# Reshaping a nanobody's interface with shikimate kinase

The target, a Lachnospiraceae shikimate kinase: MNSLQKQHLILIGFMGTGKSTVARQLSRQLELPFFEMDEMIVQEQGMEISNIFQEKGEAYFRDLETALLKKLLQEEKGILSCGGGIILRDENIQAMKKHGTVILLTAKPETILKRVQHNQSRPVLNGKKNIDDITKLMKEREERYHMTADILISTDGKSLSQICEEIADMITK

The starting nanobody (VHH): QVQLVESGGGLVQAEGSLRLSCLVSGDNFSEYILGWYRQAPGKQREFVARILRSGGATYADSVRGRFTISKDNSKKTLYLQMGSLQPEDTAVYYCRLADGLNYWGQGTQVTVSS

Here is the predicted structure of the unmutated complex.
């Protein structure tokens, strides 16, 4: 059985599920570098994602996202924290499944809403700040998240330590 | 913003040695996972070595036993001691910090003559 420590660990999930926090903690526990893909795009472009959408369009952002994903999967084994829309392109899904173990972090719509109510940096959520809007967006993406994931981890009611322990247990099987 | 500055490259004969240094400007140096990468002309940048928070090291198979990565937390400096150098080690060597964001140094040229 191949060790998952020889492959990338790829965190996917809806915004507000704690992907970044989990990635940082896993980085400490597994002593692997981690990559915040959305923040790396911001770093490279010199502008916030909402401004990229507004000024250059969503398709432009998705091209940057795909290019960064493929570059990271070719260069260094590590932990990738992906943006919520990473699964919208089949080529991203194929690249992730080929080069790593995909871990889906989930949370209930109520949890997501509470986490994102004051966050304007998420363009797909602008104007969608109630439970019904969040639930609809999550449902639109649900099938693609589940088809992509190798491991599903619910974050509701769990500490960071519990979540990371569950992930560590699952990747050592 | 973190800055990484490499030094110590140069021309060396096969079987020779060099020591590369990378000065890191970040305040959280001891917590960084740091690495060396290299890029030969016309090739993709490749992993060479990584030093862990614990001080342990991971090496690419092509350099294991010949290269030693280390760090000095008080000087915020990462090192790569390169021994038994071969012409195929000729490349630009880069220091890398990947801790959420991705930072690279400017690179230092290492040329190994046969």
């Amino acid at each position: 059985m191949n060790s998952l420590q020889k492959q990338h660990l790829i965190l996917i999930g809806f915004m507000g599920t704690g992907k970044s926090t989990v990635a940082r903690q896993l980085s400490r526990q597994l002593e692997l570098p981690f990559f915040e893909m959305d923040e790396m795009i911001v770093q490279e472009q010199g502008m916030e994602i909402s401004n990229i959408f507004q000024e250059k369009g969503e398709a432009y952002f998705r091209d940057l996202e795909t290019a960064l994903l493929k570059k990271l999967l070719q260069e260094e084994k590590g932990i990738l924290s992906c943006g919520g829309g990473i699964i919208l392109r089949d080529e991203n899904i194929q690249a992730m499944k080929k080069h790593g173990t995909v871990i889906l972090l989930t949370a209930k719509p109520e949890t997501i809403l509470k986490r994102v109510q004051h966050n304007q940096s998420r363009p797909v959520l602008n104007g969608k700040k109630n439970i019904d809007d969040i639930t609809k967006l999550m449902k639109e993406r649900e099938e693609r998240y589940h088809m992509t994931a190798d491991i599903l981890i619910s974050t509701d009611g769990k500490s960071l330590s519990q979540i990371c322990e569950e992930i560590a247990d699952m990747i050592t099987k | 913003q973190v800055q990484l500055v490499e030094s110590g490259g140069g021309l060396v004969q096969a079987e020779g040695s060099l020591r590369l240094s990378c000065l890191v400007s970040g305040d959280n140096f001891s917590e960084y996972i740091l690495g060396w990468y290299r890029q030969a002309p016309g090739k993709q940048r490749e992993f060479v070595a990584r030093i862990l928070r614990s001080g342990g090291a991971t090496y690419a198979d092509s350099v294991r036993g010949r290269f030693t990565i280390s760090k000095d937390n008080s000087k915020k400096t990462l090192y790569l001691q390169m021994g038994s150098l071969q012409p195929e080690d000729t490349a630009v060597y880069y220091c890398r910090l990947a801790d959420g964001l991705n930072y690279w140094g400017q690179g230092t040229q290492v040329t190994v003559s046969s």

The site centred on a short strand of the target, Phe34 to Glu36, and the loop before it, Glu31 to Pro33. Around these lay the helical residues Arg24, Arg28, Glu39, Met40 and Gln43, and an acidic loop carrying Glu75 and Glu76. The nanobody ran CDR3 along the strand, with CDR1 and CDR2 against the preceding loop.

All structures and binding effects here were computed, and none was measured. Numbering is sequential along each chain rather than by an antibody scheme.

## 1. I33T

With I33T in CDR1, the binder was predicted to be looser than the starting design, the first lead. Ile33 had packed against the target's Glu31, Leu32 and Pro33, whereas the smaller, polar threonine reached only the proline, which probably explained the loss. The binder's Arg53 also ended up near the like-charged target Arg28.

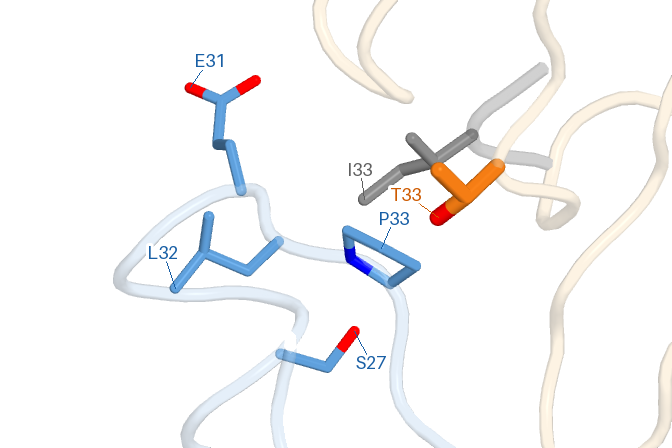
I33T beside target Ser27, Glu31, Leu32 and Pro33, with the old side chain gray, the new one orange and target residues blue. These views use one predicted model apiece and draw its polar contacts as dashes; the discussion ignores those that don't recur across predictions.

## 2. L52Y/A98G/D99L

After L52Y/A98G/D99L, predicted affinity fell far below the current lead's. In CDR2, Leu52 had rested on target Glu31; in CDR3, Ala98 had touched target Phe35 and Asp99 had formed a salt bridge with target Arg24. The swaps added bulk, removed a methyl group and erased a charge, respectively. The variant could not be placed reliably, and no single swap could be blamed.

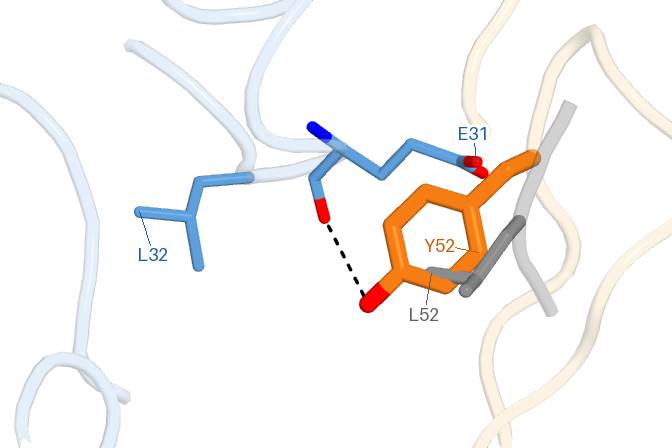
L52Y with target Glu31 and Leu32.

## 3. R96Y

Introducing R96Y in CDR3 gave looser modelled binding. Arg96 had lain against target Phe35 and paired with both Glu75 and Glu76. Tyrosine's position was uncertain, but a neutral ring cannot make those salt bridges, suggesting that this acidic patch suited a positive charge.

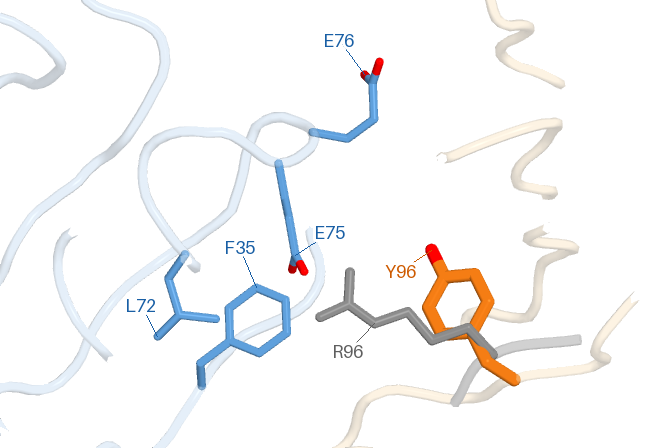
R96Y among target Phe35, Leu72, Glu75 and Glu76.

## 4. D99T

Variant D99T came out as affinity-preserving in the prediction, and the lead stood. Threonine gave up the salt bridge to target Arg24 and only grazed that residue and Phe34. The ion pair apparently contributed little, as often happens when charges must shed water to meet.

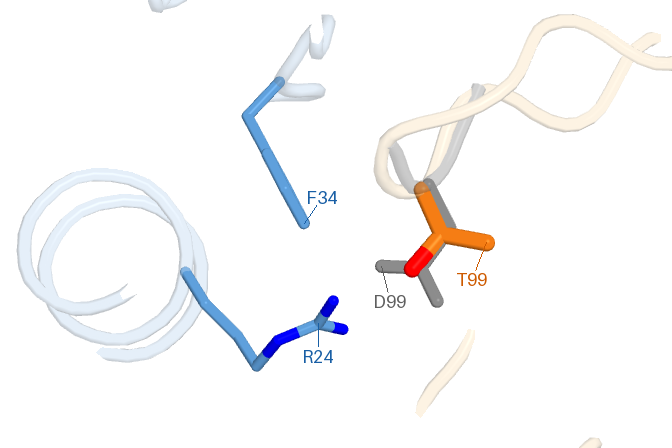
D99T next to target Arg24 and Phe34.

## 5. Y103Q

Next came Y103Q, which greatly worsened predicted binding. Tyr103, at the end of CDR3, had only brushed target Gln43, and the glutamine variant had no dependable binding mode. So slight a contact did not explain the loss; the ring may have supported the loop itself.

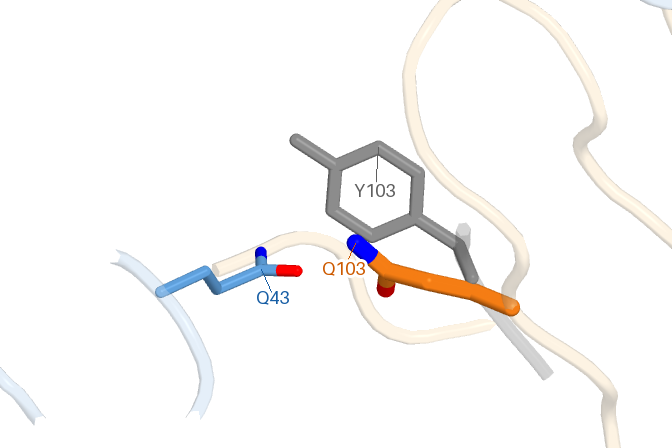
Y103Q near target Gln43.

## 6. I33V

Under I33V, the modelled interface became weaker. Valine, like threonine, kept target Pro33 but lost Glu31 and Leu32. Since valine is nonpolar, the shared problem was probably reach, with both being shorter than isoleucine.

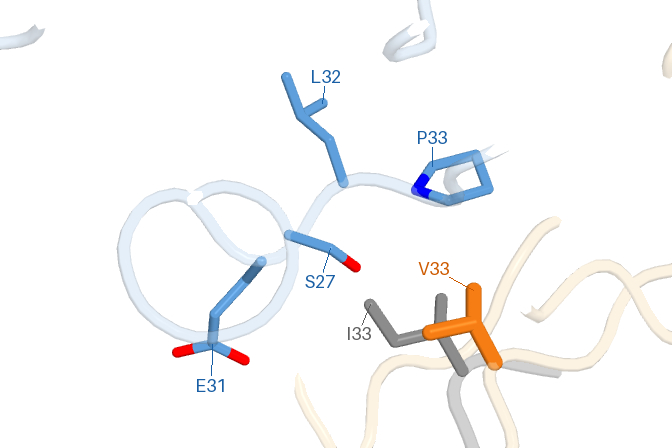
I33V alongside target Ser27, Glu31, Leu32 and Pro33.

## 7. A98M

With A98M, the binder was predicted to be tighter, and this variant became the current lead. Alanine had touched only target Phe35, while methionine's long, flexible side chain covered Pro33 as well. The added nonpolar packing seemingly outweighed three lost contacts: binder Ile33 with target Glu31, the backbone hydrogen bond between binder Ser54 and that glutamate, and binder Arg96 with target Phe35.

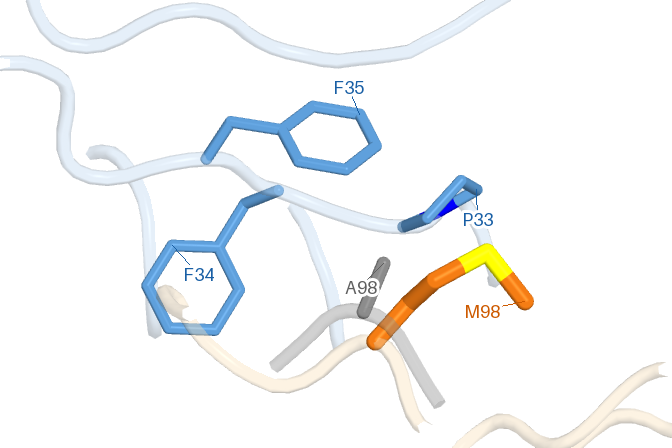
A98M with target Pro33, Phe34 and Phe35.

## 8. D99H

After D99H, expected affinity was level with the current lead's, so the swap was not kept. Histidine replaced the salt bridge to target Arg24 with a hydrogen bond and packed on Phe34. Again, the negative charge looked dispensable.

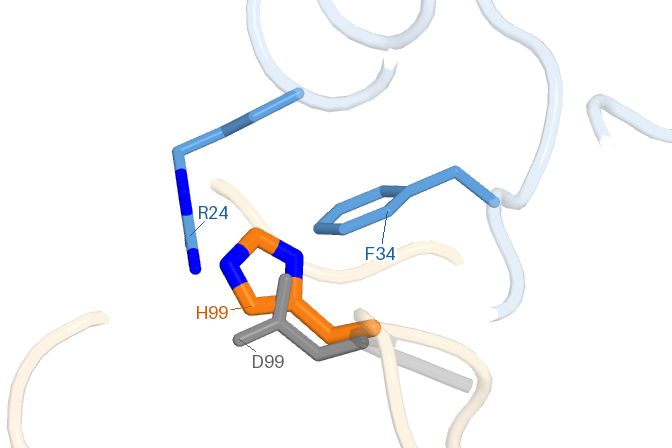
D99H beside target Arg24 and Phe34.

## 9. N102S

Introducing N102S in CDR3 tightened modelled binding and gave a new lead. Asn102 had packed on target Phe35 and Met40, with a backbone hydrogen bond to Gln43. Serine kept only that bond, while binder Ser54 regained its backbone bond to target Glu31. Perhaps removing a polar amide from a greasy surface let the nanobody settle better.

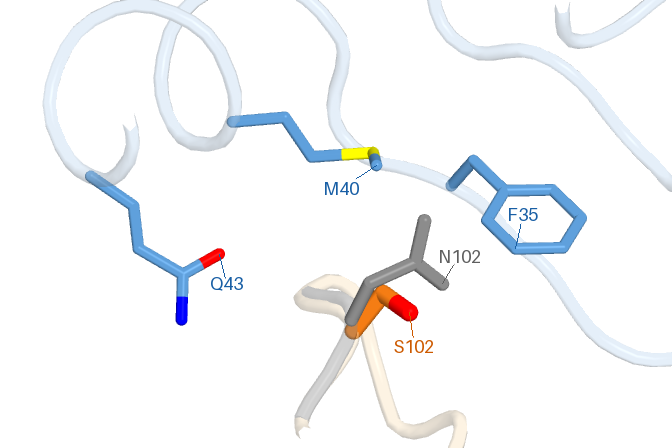
N102S among target Phe35, Met40 and Gln43.

## 10. R50Q

Variant R50Q was predicted to enhance affinity and was carried forward. Arg50 in CDR2 had paired with target Glu76 at the start, but by now it packed on Pro33 and hydrogen-bonded to the backbone of Lys77. Glutamine merely skimmed the proline. The contacts did not account for the gain, though a large cation without its acidic partner may have been costly to hold there.

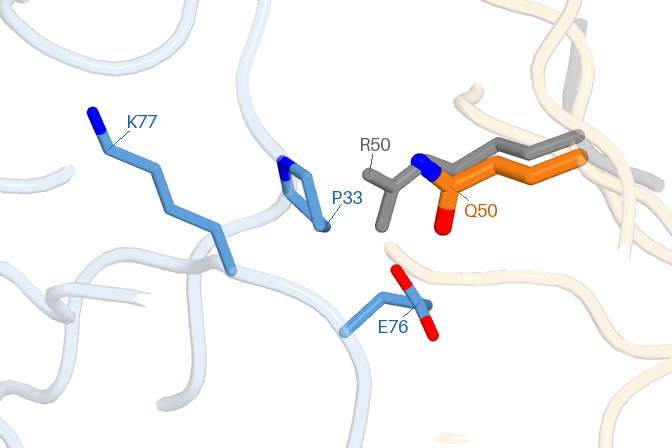
R50Q with target Pro33, Glu76 and Lys77.

## 11. I33T/L52S/D99F

Then came I33T/L52S/D99F, which improved predicted binding and became the current lead. Thr33 kept target Pro33 but lost Leu32. Ser52 retained leucine's contact with target Glu31 and added a hydrogen bond, while Phe99 traded the salt bridge for packing on target Arg24 and Phe34, plausible partners for an aromatic ring. Binder Arg53 exchanged its hydrogen bonds to target Ser27 for a salt bridge with Glu31.

The credit could not be divided. I33T had been unfavorable alone, so it was either offset by its companions or better tolerated in this background.

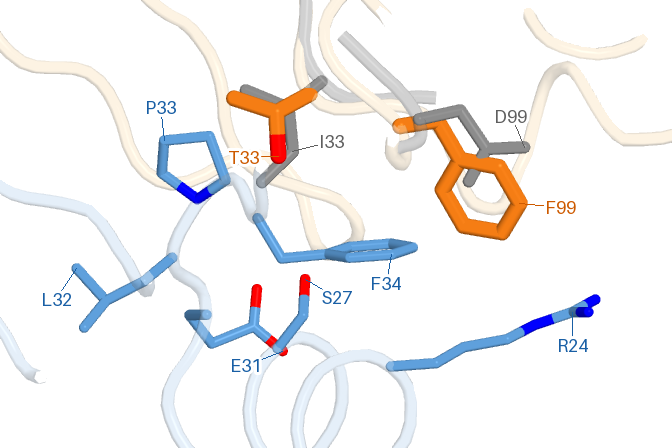
I33T and D99F with target Arg24, Ser27, Glu31, Leu32, Pro33 and Phe34.

## 12. F99M/S102N/Y103F

Under F99M/S102N/Y103F, the computed interface became far weaker. Met99 kept target Phe34 but lost Arg24, Asn102 returned to target Met40, and Phe103 grazed target Gln43 just as tyrosine had. Binder Arg53 also sat close to the like-charged target Arg28. Undoing the favorable N102S plausibly contributed, but the three effects were inseparable.

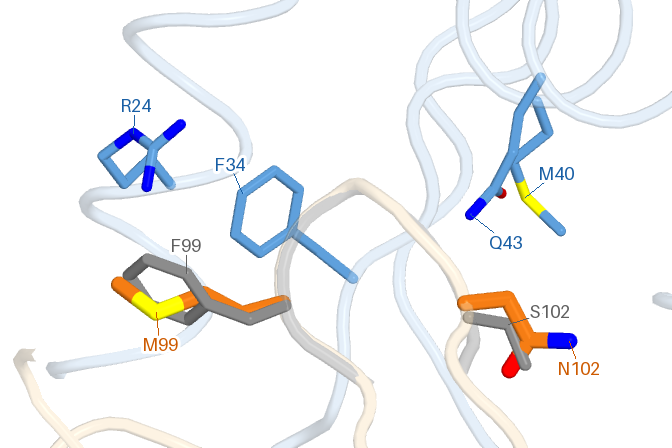
S102N and F99M with target Arg24, Phe34, Met40 and Gln43.

## 13. N28E/Q50P/L101M

With N28E/Q50P/L101M, the binder was predicted to be much looser than the current lead. In CDR1, Glu28 made a glancing contact with target Arg24, where asparagine had had no steady partner. Pro50 lost the packing that glutamine now made on target Pro33, while Met101 matched leucine's contacts with target Glu39, Met40 and Gln43. Binder Arg53 lost its salt bridge to target Glu31. Proline may have distorted the base of CDR2, though it was never tested alone.

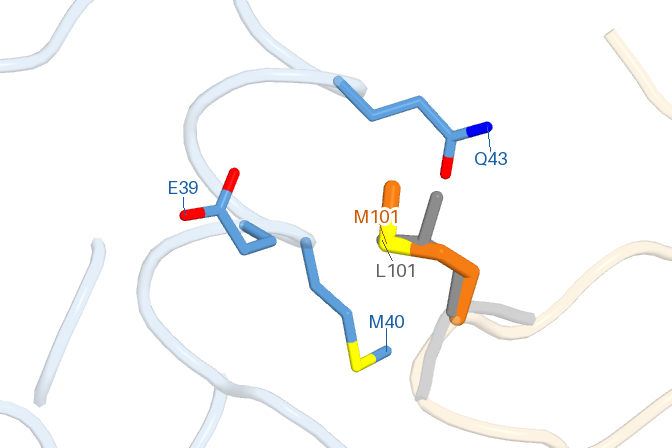
L101M against target Glu39, Met40 and Gln43.

## 14. G100R

After G100R, modelled affinity dropped steeply. Gly100 in CDR3 had made backbone-to-backbone hydrogen bonds with target Phe34 and Glu36, pairing with the strand. The variant bound in a different orientation, with Arg100 against target Gln43. Most likely, the close backbone approach left no room for so large a side chain.

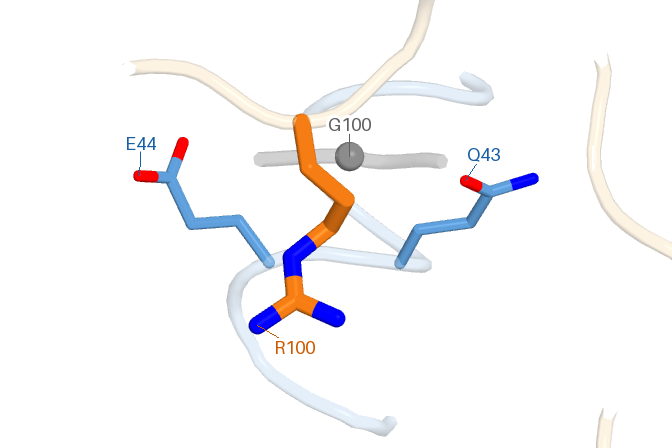
G100R with target Gln43 and Glu44, the old binder laid onto the new pose.

## 15. Y103T

Introducing Y103T gave far looser predicted binding and no reliable placement. As with glutamine, tyrosine's faint contact with target Gln43 could not explain this. Both results pointed to a structural role within the nanobody.

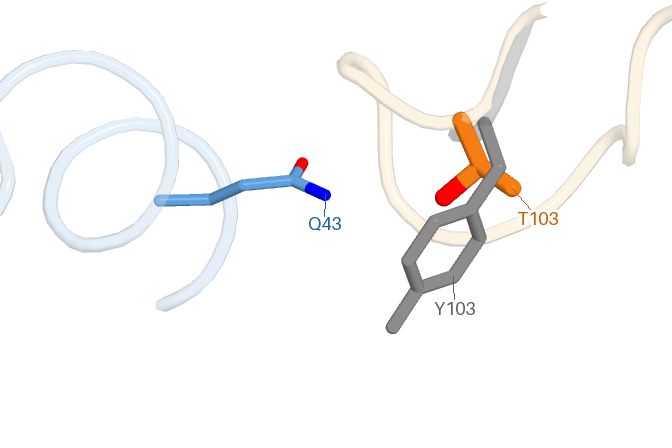
Y103T near target Gln43, the variant laid onto the earlier design's pose.

## The final design

Variant 11 was the best overall, carrying I33T/R50Q/L52S/A98M/D99F/N102S. It was predicted to bind far better than the start, with a confidently modelled interface.

Its sequence: QVQLVESGGGLVQAEGSLRLSCLVSGDNFSEYTLGWYRQAPGKQREFVAQISRSGGATYADSVRGRFTISKDNSKKTLYLQMGSLQPEDTAVYYCRLMFGLSYWGQGTQVTVSS

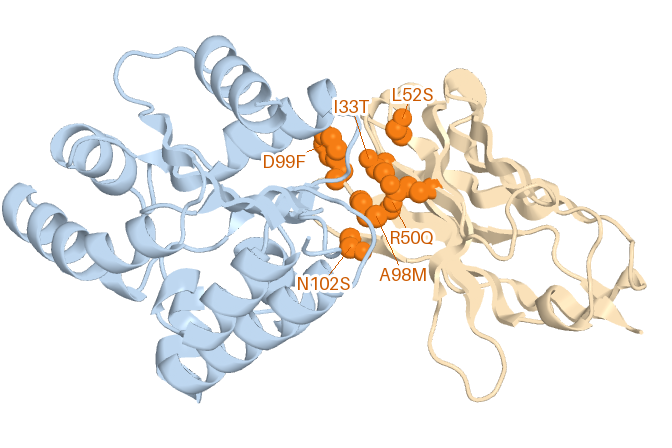
The whole final complex, with the target pale blue, the binder pale orange and side chains that differ from the start as orange spheres.

## What this target wants

The predictions favored a CDR3 paired with the target's strand through Gly100. Around it, they favored a long nonpolar side chain at binder position 98, over target Pro33 and Phe35, and a small serine at 102. A positive charge at 96 suited target Glu75, while neutral glutamine outperformed arginine at 50.

The best design also placed Leu101 against the helix bearing target Met40, Phe99 against target Arg24 and Phe34, and polar Ser52, Arg53 and Ser54 around target Glu31. None of these was tested in isolation, and position 99 did not need an acid.

The predictions argued against bulk at binder position 100, losing the charge at 96, and shortening Ile33 on its own in the starting design. They also favored keeping Tyr103, however little of the target it touched.